The target is the cold shock-like protein CspG.

Target sequence: MSNSTTGLVKWFNEEKGFGFITQDNGGDDVFVHFRSITSDGFKTLAEGQKVSFEVEQGQKGLQAANVVAL

Starting nanobody (VHH), numbered sequentially along the chain: EVQLVESGGGLVQAGGSLRLFCAASGFPVSSKAMAWLRQAPGKRREWVALIYIFGDTDYADSVKDRFTISRDNAKNTVSLQMNSLKPEDTAIYFCARYIRRTLFLWGQGTQVTVSS

Backbone model:
């Protein structure tokens, strides 16, 4: 299994294109940028949306990759 | 009063280019996410391009690498550069401002017709 994990979208600002995910496993909140969202359409997430993602170490902390709405 | 006025549409042959302009009044274009939408005859309105408040851009797959959204904060305009145009790009194009829950306010539109 890859380093994929799950969580809930804490908040996502559609006009700025980023937000944060609360990890299900109790780790630190993870930054999500719209470019990391796997979608064919307008890339957005809703507060409370269940997602799967990979956690990476970014310059300013944890960030999400390959975010998929579940 | 918020207004969006599109211009620059017209008739163009396939493979050609066209640049659309959107003059905004009543708000700074830099303060909102701005978009271009389009609607072809008999089809639903579809999203084309988006520019976020901080300047990042995103595009529908059907126009990616052919269209470029940009804005000029000094002139308070948004533009759409359309290259390698196809007959499938024929539509009324609307400049749009984000409102909420993915709802946009759009103008009256400008017609783009791409002939083969």
């Amino acid at each position: 299994m890859s380093n994929s994990t799950t969580g809930l979208v804490k908040w996502f600002n559609e006009e700025k294109g980023f937000g944060f995910i609360t990890q299900d496993n109790g780790g630190d909140d993870v930054f999500v940028h719209f470019r990391s969202i796997t979608s064919d359409g307008f890339k957005t997430l809703a507060e409370g949306q269940k997602v799967s993602f990979e956690v990476e170490q970014g310059q300013k902390g944890l960030q999400a990759a390959n975010v998929v709405a579940l | 009063e918020v207004q969006l006025v599109e211009s620059g549409g017209g008739l163009v042959q396939a493979g050609g280019s066209l640049r659309l302009f959107c003059a905004a009044s009543g708000f700074p274009v830099s303060s909102k996410a701005m978009a271009w939408l389009r609607q072809a005859p008999g089809k639903r309105r579809e999203w084309v391009a988006l520019i976020y408040i901080f300047g990042d851009t995103d595009y529908a797959d059907s126009v990616k690498d052919r269209f470029t959204i940009s804005r000029d904060n000094a002139k308070n305009t948004v533009s759409l550069q359309m290259n390698s145009l196809k007959p499938e790009d024929t539509a009324i194009y609307f400049c749009a401002r984000y409102i909420r829950r993915t709802l946009f306010l759009w103008g009256q539109g400008t017609q783009v017709t791409v002939s083969s």

All structures and changes in binding described here are computed predictions, not measurements.

## Variant 1: position 52

The replacement p.Tyr52Asn, in CDR2 of the nanobody, is expected to give a weaker binder than the starting design. It trades a large aromatic ring for a short polar amide, leaving less surface to bury. Neither design settles into a reliable position on the target, so the loss cannot be traced to a contact. The starting design remains the parent, the sequence on which the next variant is built.

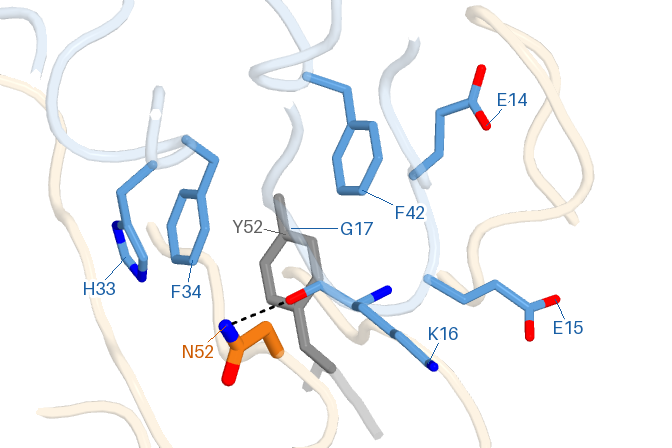
Close-up of p.Tyr52Asn, with the old side chain in gray, the new one in orange and target residues, including Glu15, Gly17 and Phe34, in blue. Throughout, dashed lines are the polar contacts of just the one model drawn; the discussion ignores those that don't recur across predictions.

## Variant 2: position 102

With p.Thr102Leu in CDR3, predicted binding stays about the same. Thr102 has no contacts that can be assigned with confidence, whereas Leu102 is modelled against Phe42 in a target loop. Leucine is a natural partner for an aromatic ring, but a plausible contact does not guarantee a gain. The parent keeps Thr102.

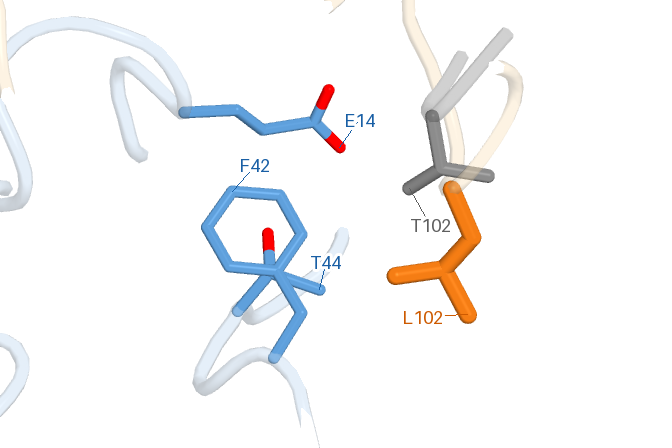
Close-up of p.Thr102Leu with target Glu14, Phe42 and Thr44.

## Variant 3: positions 52, 53 and 58

The CDR2 combination p.Tyr52Leu/p.Ile53Asn/p.Asp58Asn is expected to be a weaker binder. It removes an aromatic ring, makes a hydrophobic position polar and neutralizes a negative charge. The docking is uncertain before and after, and any of these changes could be responsible. None is kept.

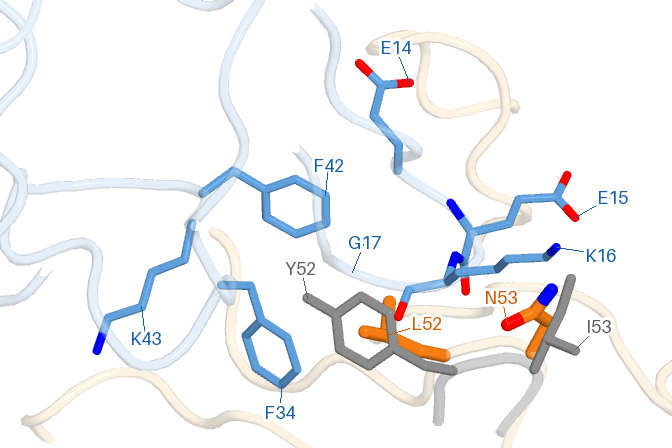
Close-up of p.Tyr52Leu/p.Ile53Asn with target residues including Glu15, Lys16, Gly17 and Phe34.

## Variant 4: position 52

No clear change in binding is predicted for p.Tyr52Phe. Phenylalanine retains the CDR2 ring and lacks only the hydroxyl. Set beside the asparagine result, this hints that the ring is useful, although the complex is too poorly defined to show a partner for it. Tyr52 stays.

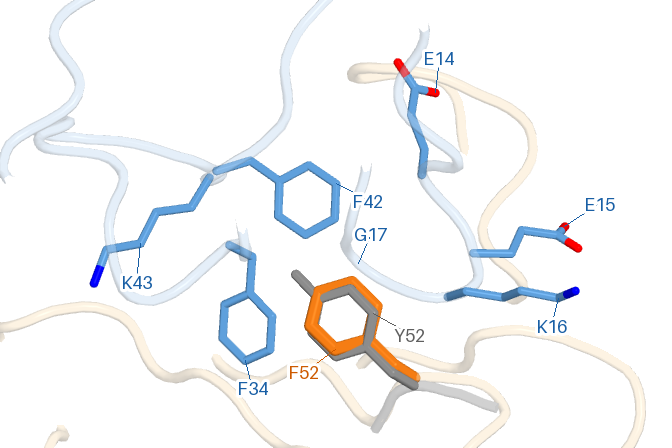
Close-up of p.Tyr52Phe with target residues including Glu15, Gly17 and Phe34.

## Variant 5: position 98

The CDR3 replacement p.Tyr98Met is expected to bind about as well as the parent. Methionine offers a flexible hydrophobic chain in place of a rigid ring and its hydroxyl. With neither design reliably placed, the tie says little about what this position could contribute in a well-formed interface. The parent is unchanged.

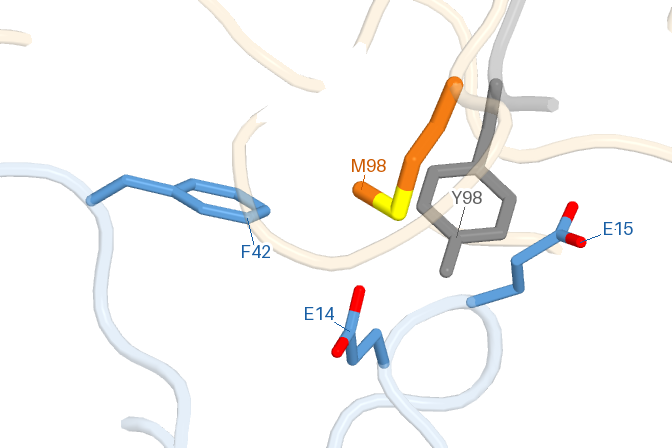
Close-up of p.Tyr98Met with target Glu14, Glu15 and Phe42.

## Variant 6: position 52

A weaker binder is expected from p.Tyr52Asp. Aspartate is short and negatively charged, and it is costly to bury without a polar partner. That cost or the missing ring may account for the decline, but there are no dependable contacts to check either idea against. The replacement is dropped.

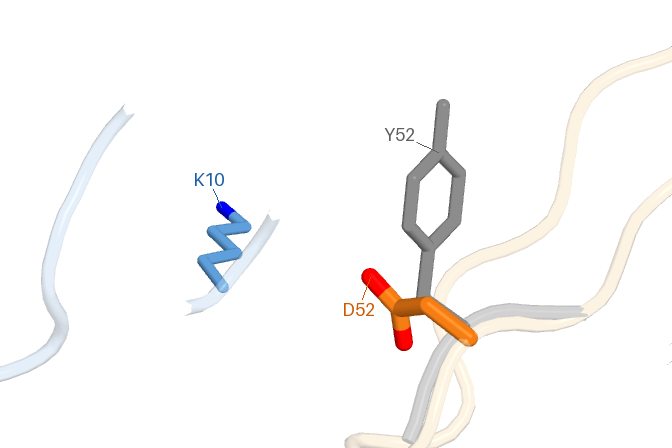
Close-up of p.Tyr52Asp with target Lys10, the old binder laid onto the new pose.

## Variant 7: position 52

The variant p.Tyr52Gly is expected to bind more weakly than the parent. Glycine removes the side chain altogether and gives the CDR2 backbone more freedom. The placement remains uncertain, but the single replacements so far suggest that this position prefers a bulky side chain, since asparagine, aspartate and glycine all fall short where phenylalanine holds level. Tyr52 is retained.

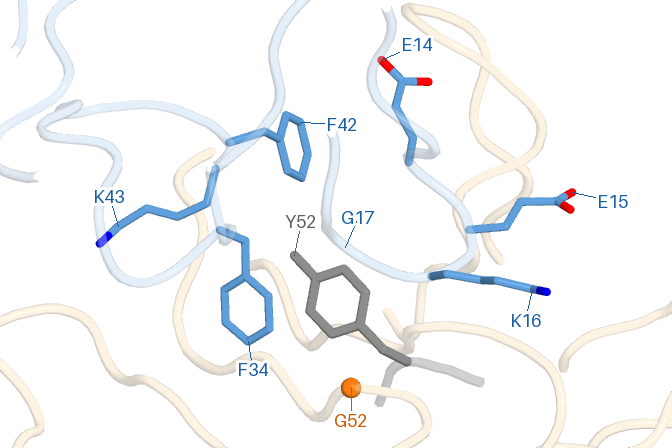
Close-up of p.Tyr52Gly with target residues including Glu15, Gly17 and Phe34.

## Variant 8: positions 32, 58 and 104

Together, p.Lys32Tyr/p.Asp58Thr/p.Phe104Leu are expected to make a weaker binder. CDR1 loses a positive charge, CDR2 loses a negative one, and CDR3 exchanges a ring for a smaller aliphatic group. This is another unfavorable set that alters Asp58, but that residue is not changed alone and no trustworthy complex emerges, so the cause stays open. The set is discarded.

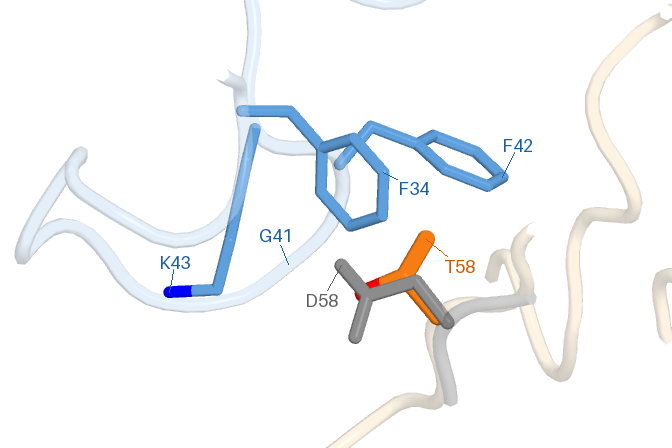
Close-up of p.Asp58Thr with target Phe34, Gly41, Phe42 and Lys43.

## Variant 9: positions 32, 52 and 56

For p.Lys32Glu/p.Tyr52Arg/p.Asp56Gly, the prediction is weaker binding. The set reverses a charge in CDR1, while in CDR2 it swaps the ring for a long cationic chain and removes a carboxylate. The binding geometry is unresolved, and the effects cannot be separated. The parent stays as it is.

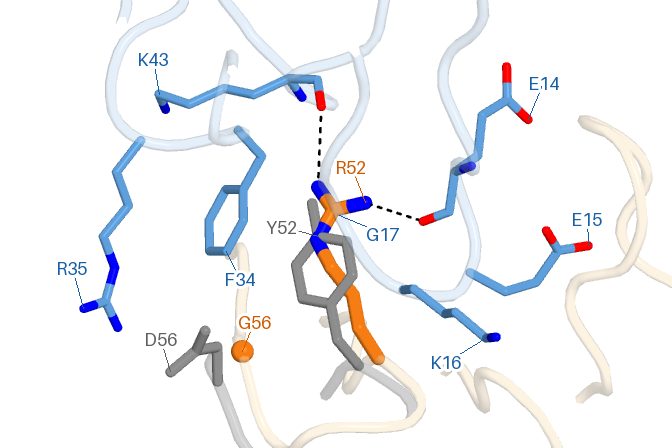
Close-up of p.Tyr52Arg/p.Asp56Gly with target residues including Glu15, Phe34 and Arg35.

## Variant 10: positions 52, 53 and 54

The variant carrying p.Tyr52Val/p.Ile53Leu/p.Phe54Val is expected to be a weaker binder. This stretch of CDR2 stays hydrophobic but gives up both aromatic rings, so hydrophobic character alone appears insufficient. Size or shape may matter, though the ill-defined complex cannot show where. These replacements are not carried forward.

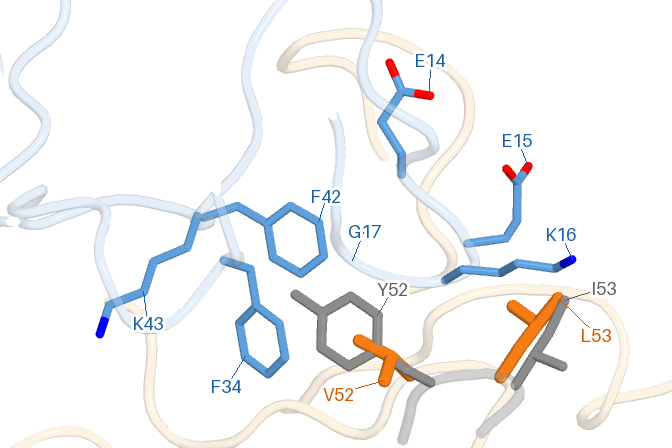
Close-up of p.Tyr52Val/p.Ile53Leu with target residues including Glu15, Lys16, Gly17 and Phe34.

## Variant 11: position 102

With p.Thr102Arg in CDR3, the nanobody is expected to be a far stronger binder. Where threonine had no reliable placement, Arg102 makes a backbone hydrogen bond to target Glu14 and rests against target Thr44. It thus links two separate loops of CspG.

Leucine at this position reached Phe42 without a predicted gain, which suggests that arginine's length or polar character supplies something that simple hydrophobic packing does not. Its positive charge may also suit the neighborhood of target Glu14 and Glu15, although no salt bridge from Arg102 is modelled. This variant becomes the parent.

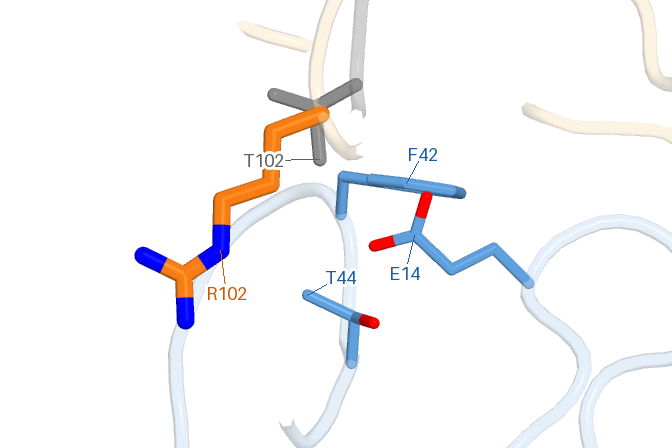
Close-up of p.Thr102Arg with target Glu14, Phe42 and Thr44.

## Variant 12: position 56

Predicted binding is essentially unchanged by p.Asp56Glu in CDR2. Both acids form a hydrogen bond to His33, on a target strand, and lie against target Phe34, so the site seems to accommodate the extra methylene. Elsewhere, binder Arg101 loses its salt bridge to target Glu14 and its packing against target Ala46, with no evident net cost. The parent keeps Asp56.

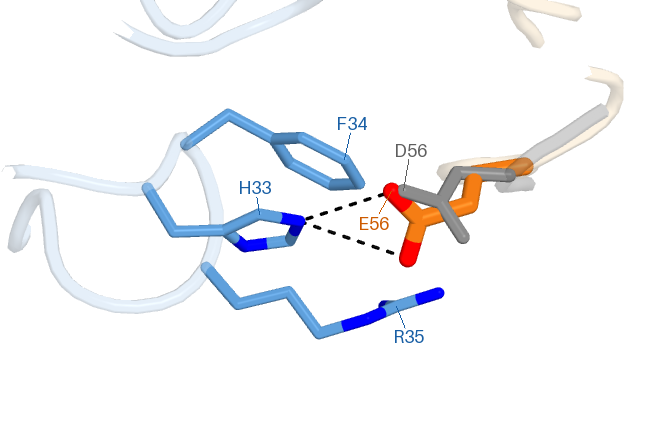
Close-up of p.Asp56Glu with target His33, Phe34 and Arg35.

## Variant 13: position 33

A stronger binder is expected from p.Ala33Leu in CDR1. Ala33 already packs against target Glu15 and forms a backbone hydrogen bond with it. Leucine preserves both interactions and extends to target Phe42, probably filling space that a methyl group leaves open.

Some other contacts disappear: binder Tyr52 no longer packs against Glu15, binder Tyr98 loses contact with Phe42, and the salt bridge from binder Arg101 to Glu14 is lost. The new hydrophobic fit apparently outweighs them. Leu33 joins Arg102 in the parent.

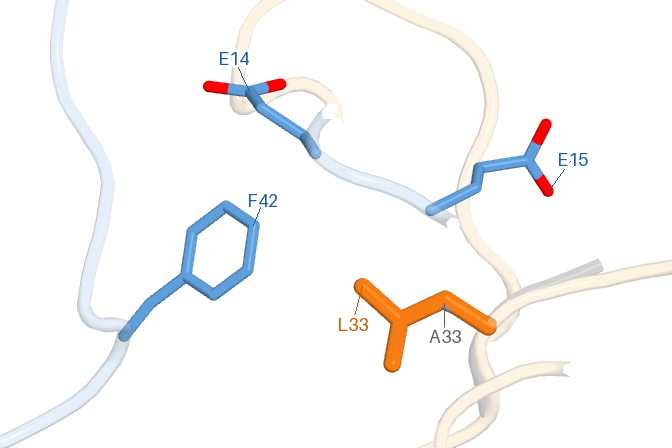
Close-up of p.Ala33Leu with target Glu14, Glu15 and Phe42.

## Variant 14: position 57

The CDR2 replacement p.Thr57Asp is expected to give a weaker binder. Thr57 makes a backbone hydrogen bond to Arg35, in a helical part of the target. Aspartate keeps that bond and adds a salt bridge to the same arginine, so the contacts alone do not explain the decline.

One possibility is that the ion pair fails to repay the cost of stripping water from its charges. Another is that threonine, branched close to the backbone, better supports the local conformation. Thr57 stays.

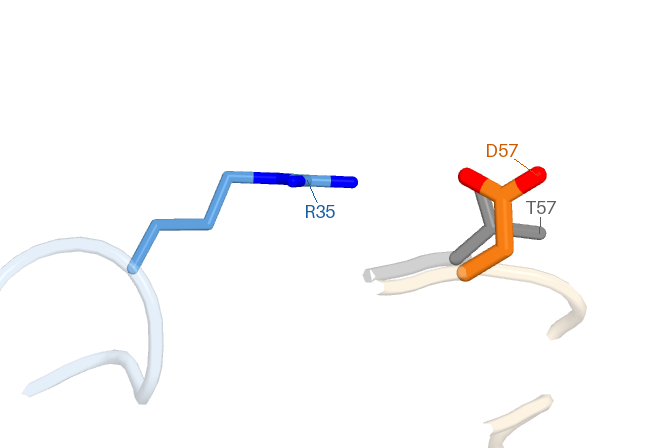
Close-up of p.Thr57Asp with target Arg35.

## Variant 15: positions 31, 50 and 54

The combination p.Ser31Glu/p.Leu50Phe/p.Phe54Leu is expected to be a stronger binder. In CDR1, residue 31 only grazes target Glu15, whether it is serine or glutamate. In CDR2, Phe50 maintains the contact that leucine had with target Phe42 and also covers Gly41. Leu54 lies against target Lys16 and Phe18, just as phenylalanine did.

A flat ring can approach closely over a glycine, which makes Phe50 a plausible contributor. No variant isolates it, however, so the gain belongs to the set. All three replacements enter the parent.

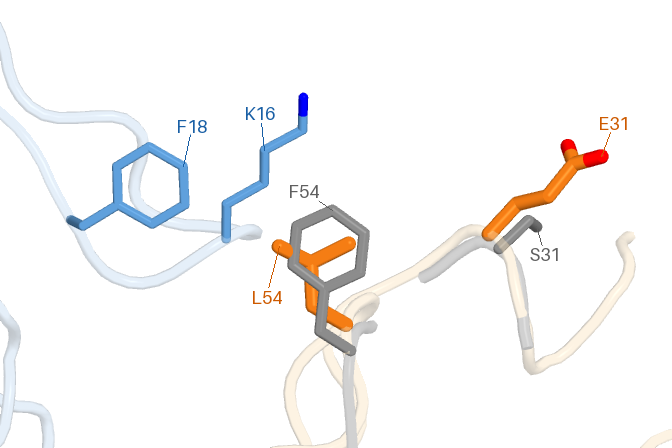
Close-up of p.Ser31Glu/p.Phe54Leu with target Lys16 and Phe18.

## Variant 16: position 52

In this parent, p.Tyr52Phe is expected to yield a weaker binder. Both CDR2 rings pack against target Gly17 and Phe34, and no hydrogen bond is assigned to the tyrosine hydroxyl, so the contacts leave the difference unexplained. The same replacement was about neutral in the starting design. A well-defined interface may be more sensitive to small changes, which is a reason to retest a replacement once its background has changed. Tyr52 is kept.

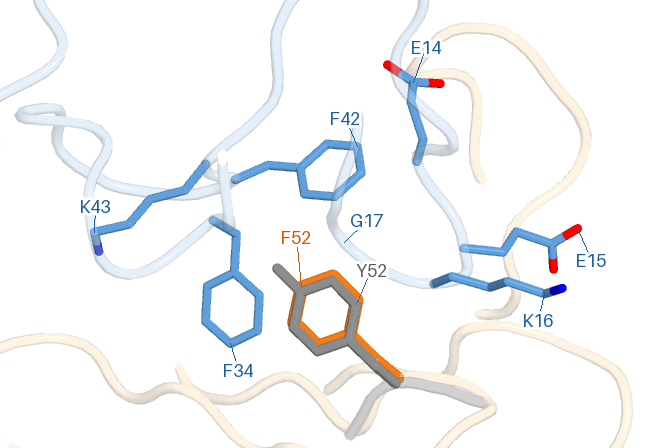
Close-up of p.Tyr52Phe with target residues including Gly17 and Phe34.

## The resulting design

The best design overall is variant 15, which carries p.Ser31Glu/p.Ala33Leu/p.Leu50Phe/p.Phe54Leu/p.Thr102Arg. It is expected to be a far stronger binder than the starting nanobody, and its interface is modelled with confidence.

Final sequence: EVQLVESGGGLVQAGGSLRLFCAASGFPVSEKLMAWLRQAPGKRREWVAFIYILGDTDYADSVKDRFTISRDNAKNTVSLQMNSLKPEDTAIYFCARYIRRRLFLWGQGTQVTVSS

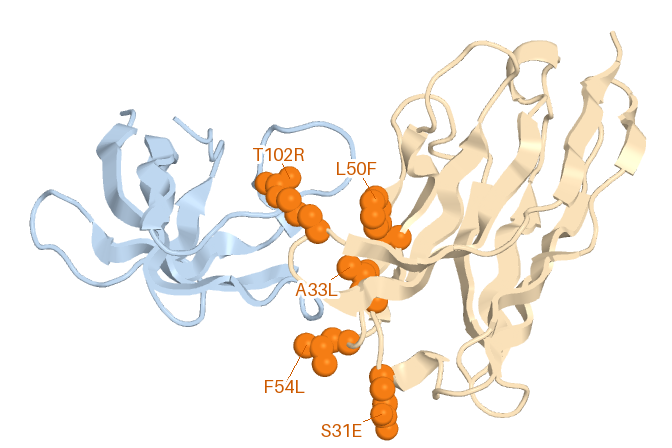
The whole final complex, with the target in pale blue, the binder in pale orange and the side chains that differ from the start as orange spheres.

## What CspG wants from a binder

The predictions favor hydrophobic and aromatic side chains gathered around target Phe42. In the final model, binder Leu33, framework Trp47, Phe50, Tyr98, Arg102 and Phe104 all meet this ring, with Trp47 and Phe50 also covering Gly41. The clearest single-replacement evidence supports arginine at binder position 102, spanning target Glu14 and Thr44, and leucine over alanine at position 33.

The target's Glu14 and Glu15 loop is held by hydrogen bonds, many involving backbone. Binder Tyr98, Arg101 and Arg102 bond to Glu14, while Leu33 and Ile53 bond to Glu15. Next to it, the models favor tyrosine at position 52 against target Gly17 and Phe34, and accept leucine at 54 against Lys16 and Phe18. The rest of CDR2 supplies polar partners: either acid at 56 for target His33, Thr57 for Arg35, and Asp58 in a salt bridge with Lys43, although the need for Asp58 is not tested alone.

The predictions argue against small or short polar residues at binder position 52, against removing its hydroxyl once the interface is established, and against aspartate at 57. Overall, they favor close packing around Phe42 and preserved backbone hydrogen bonds over adding a salt bridge simply because an opposite charge is within reach.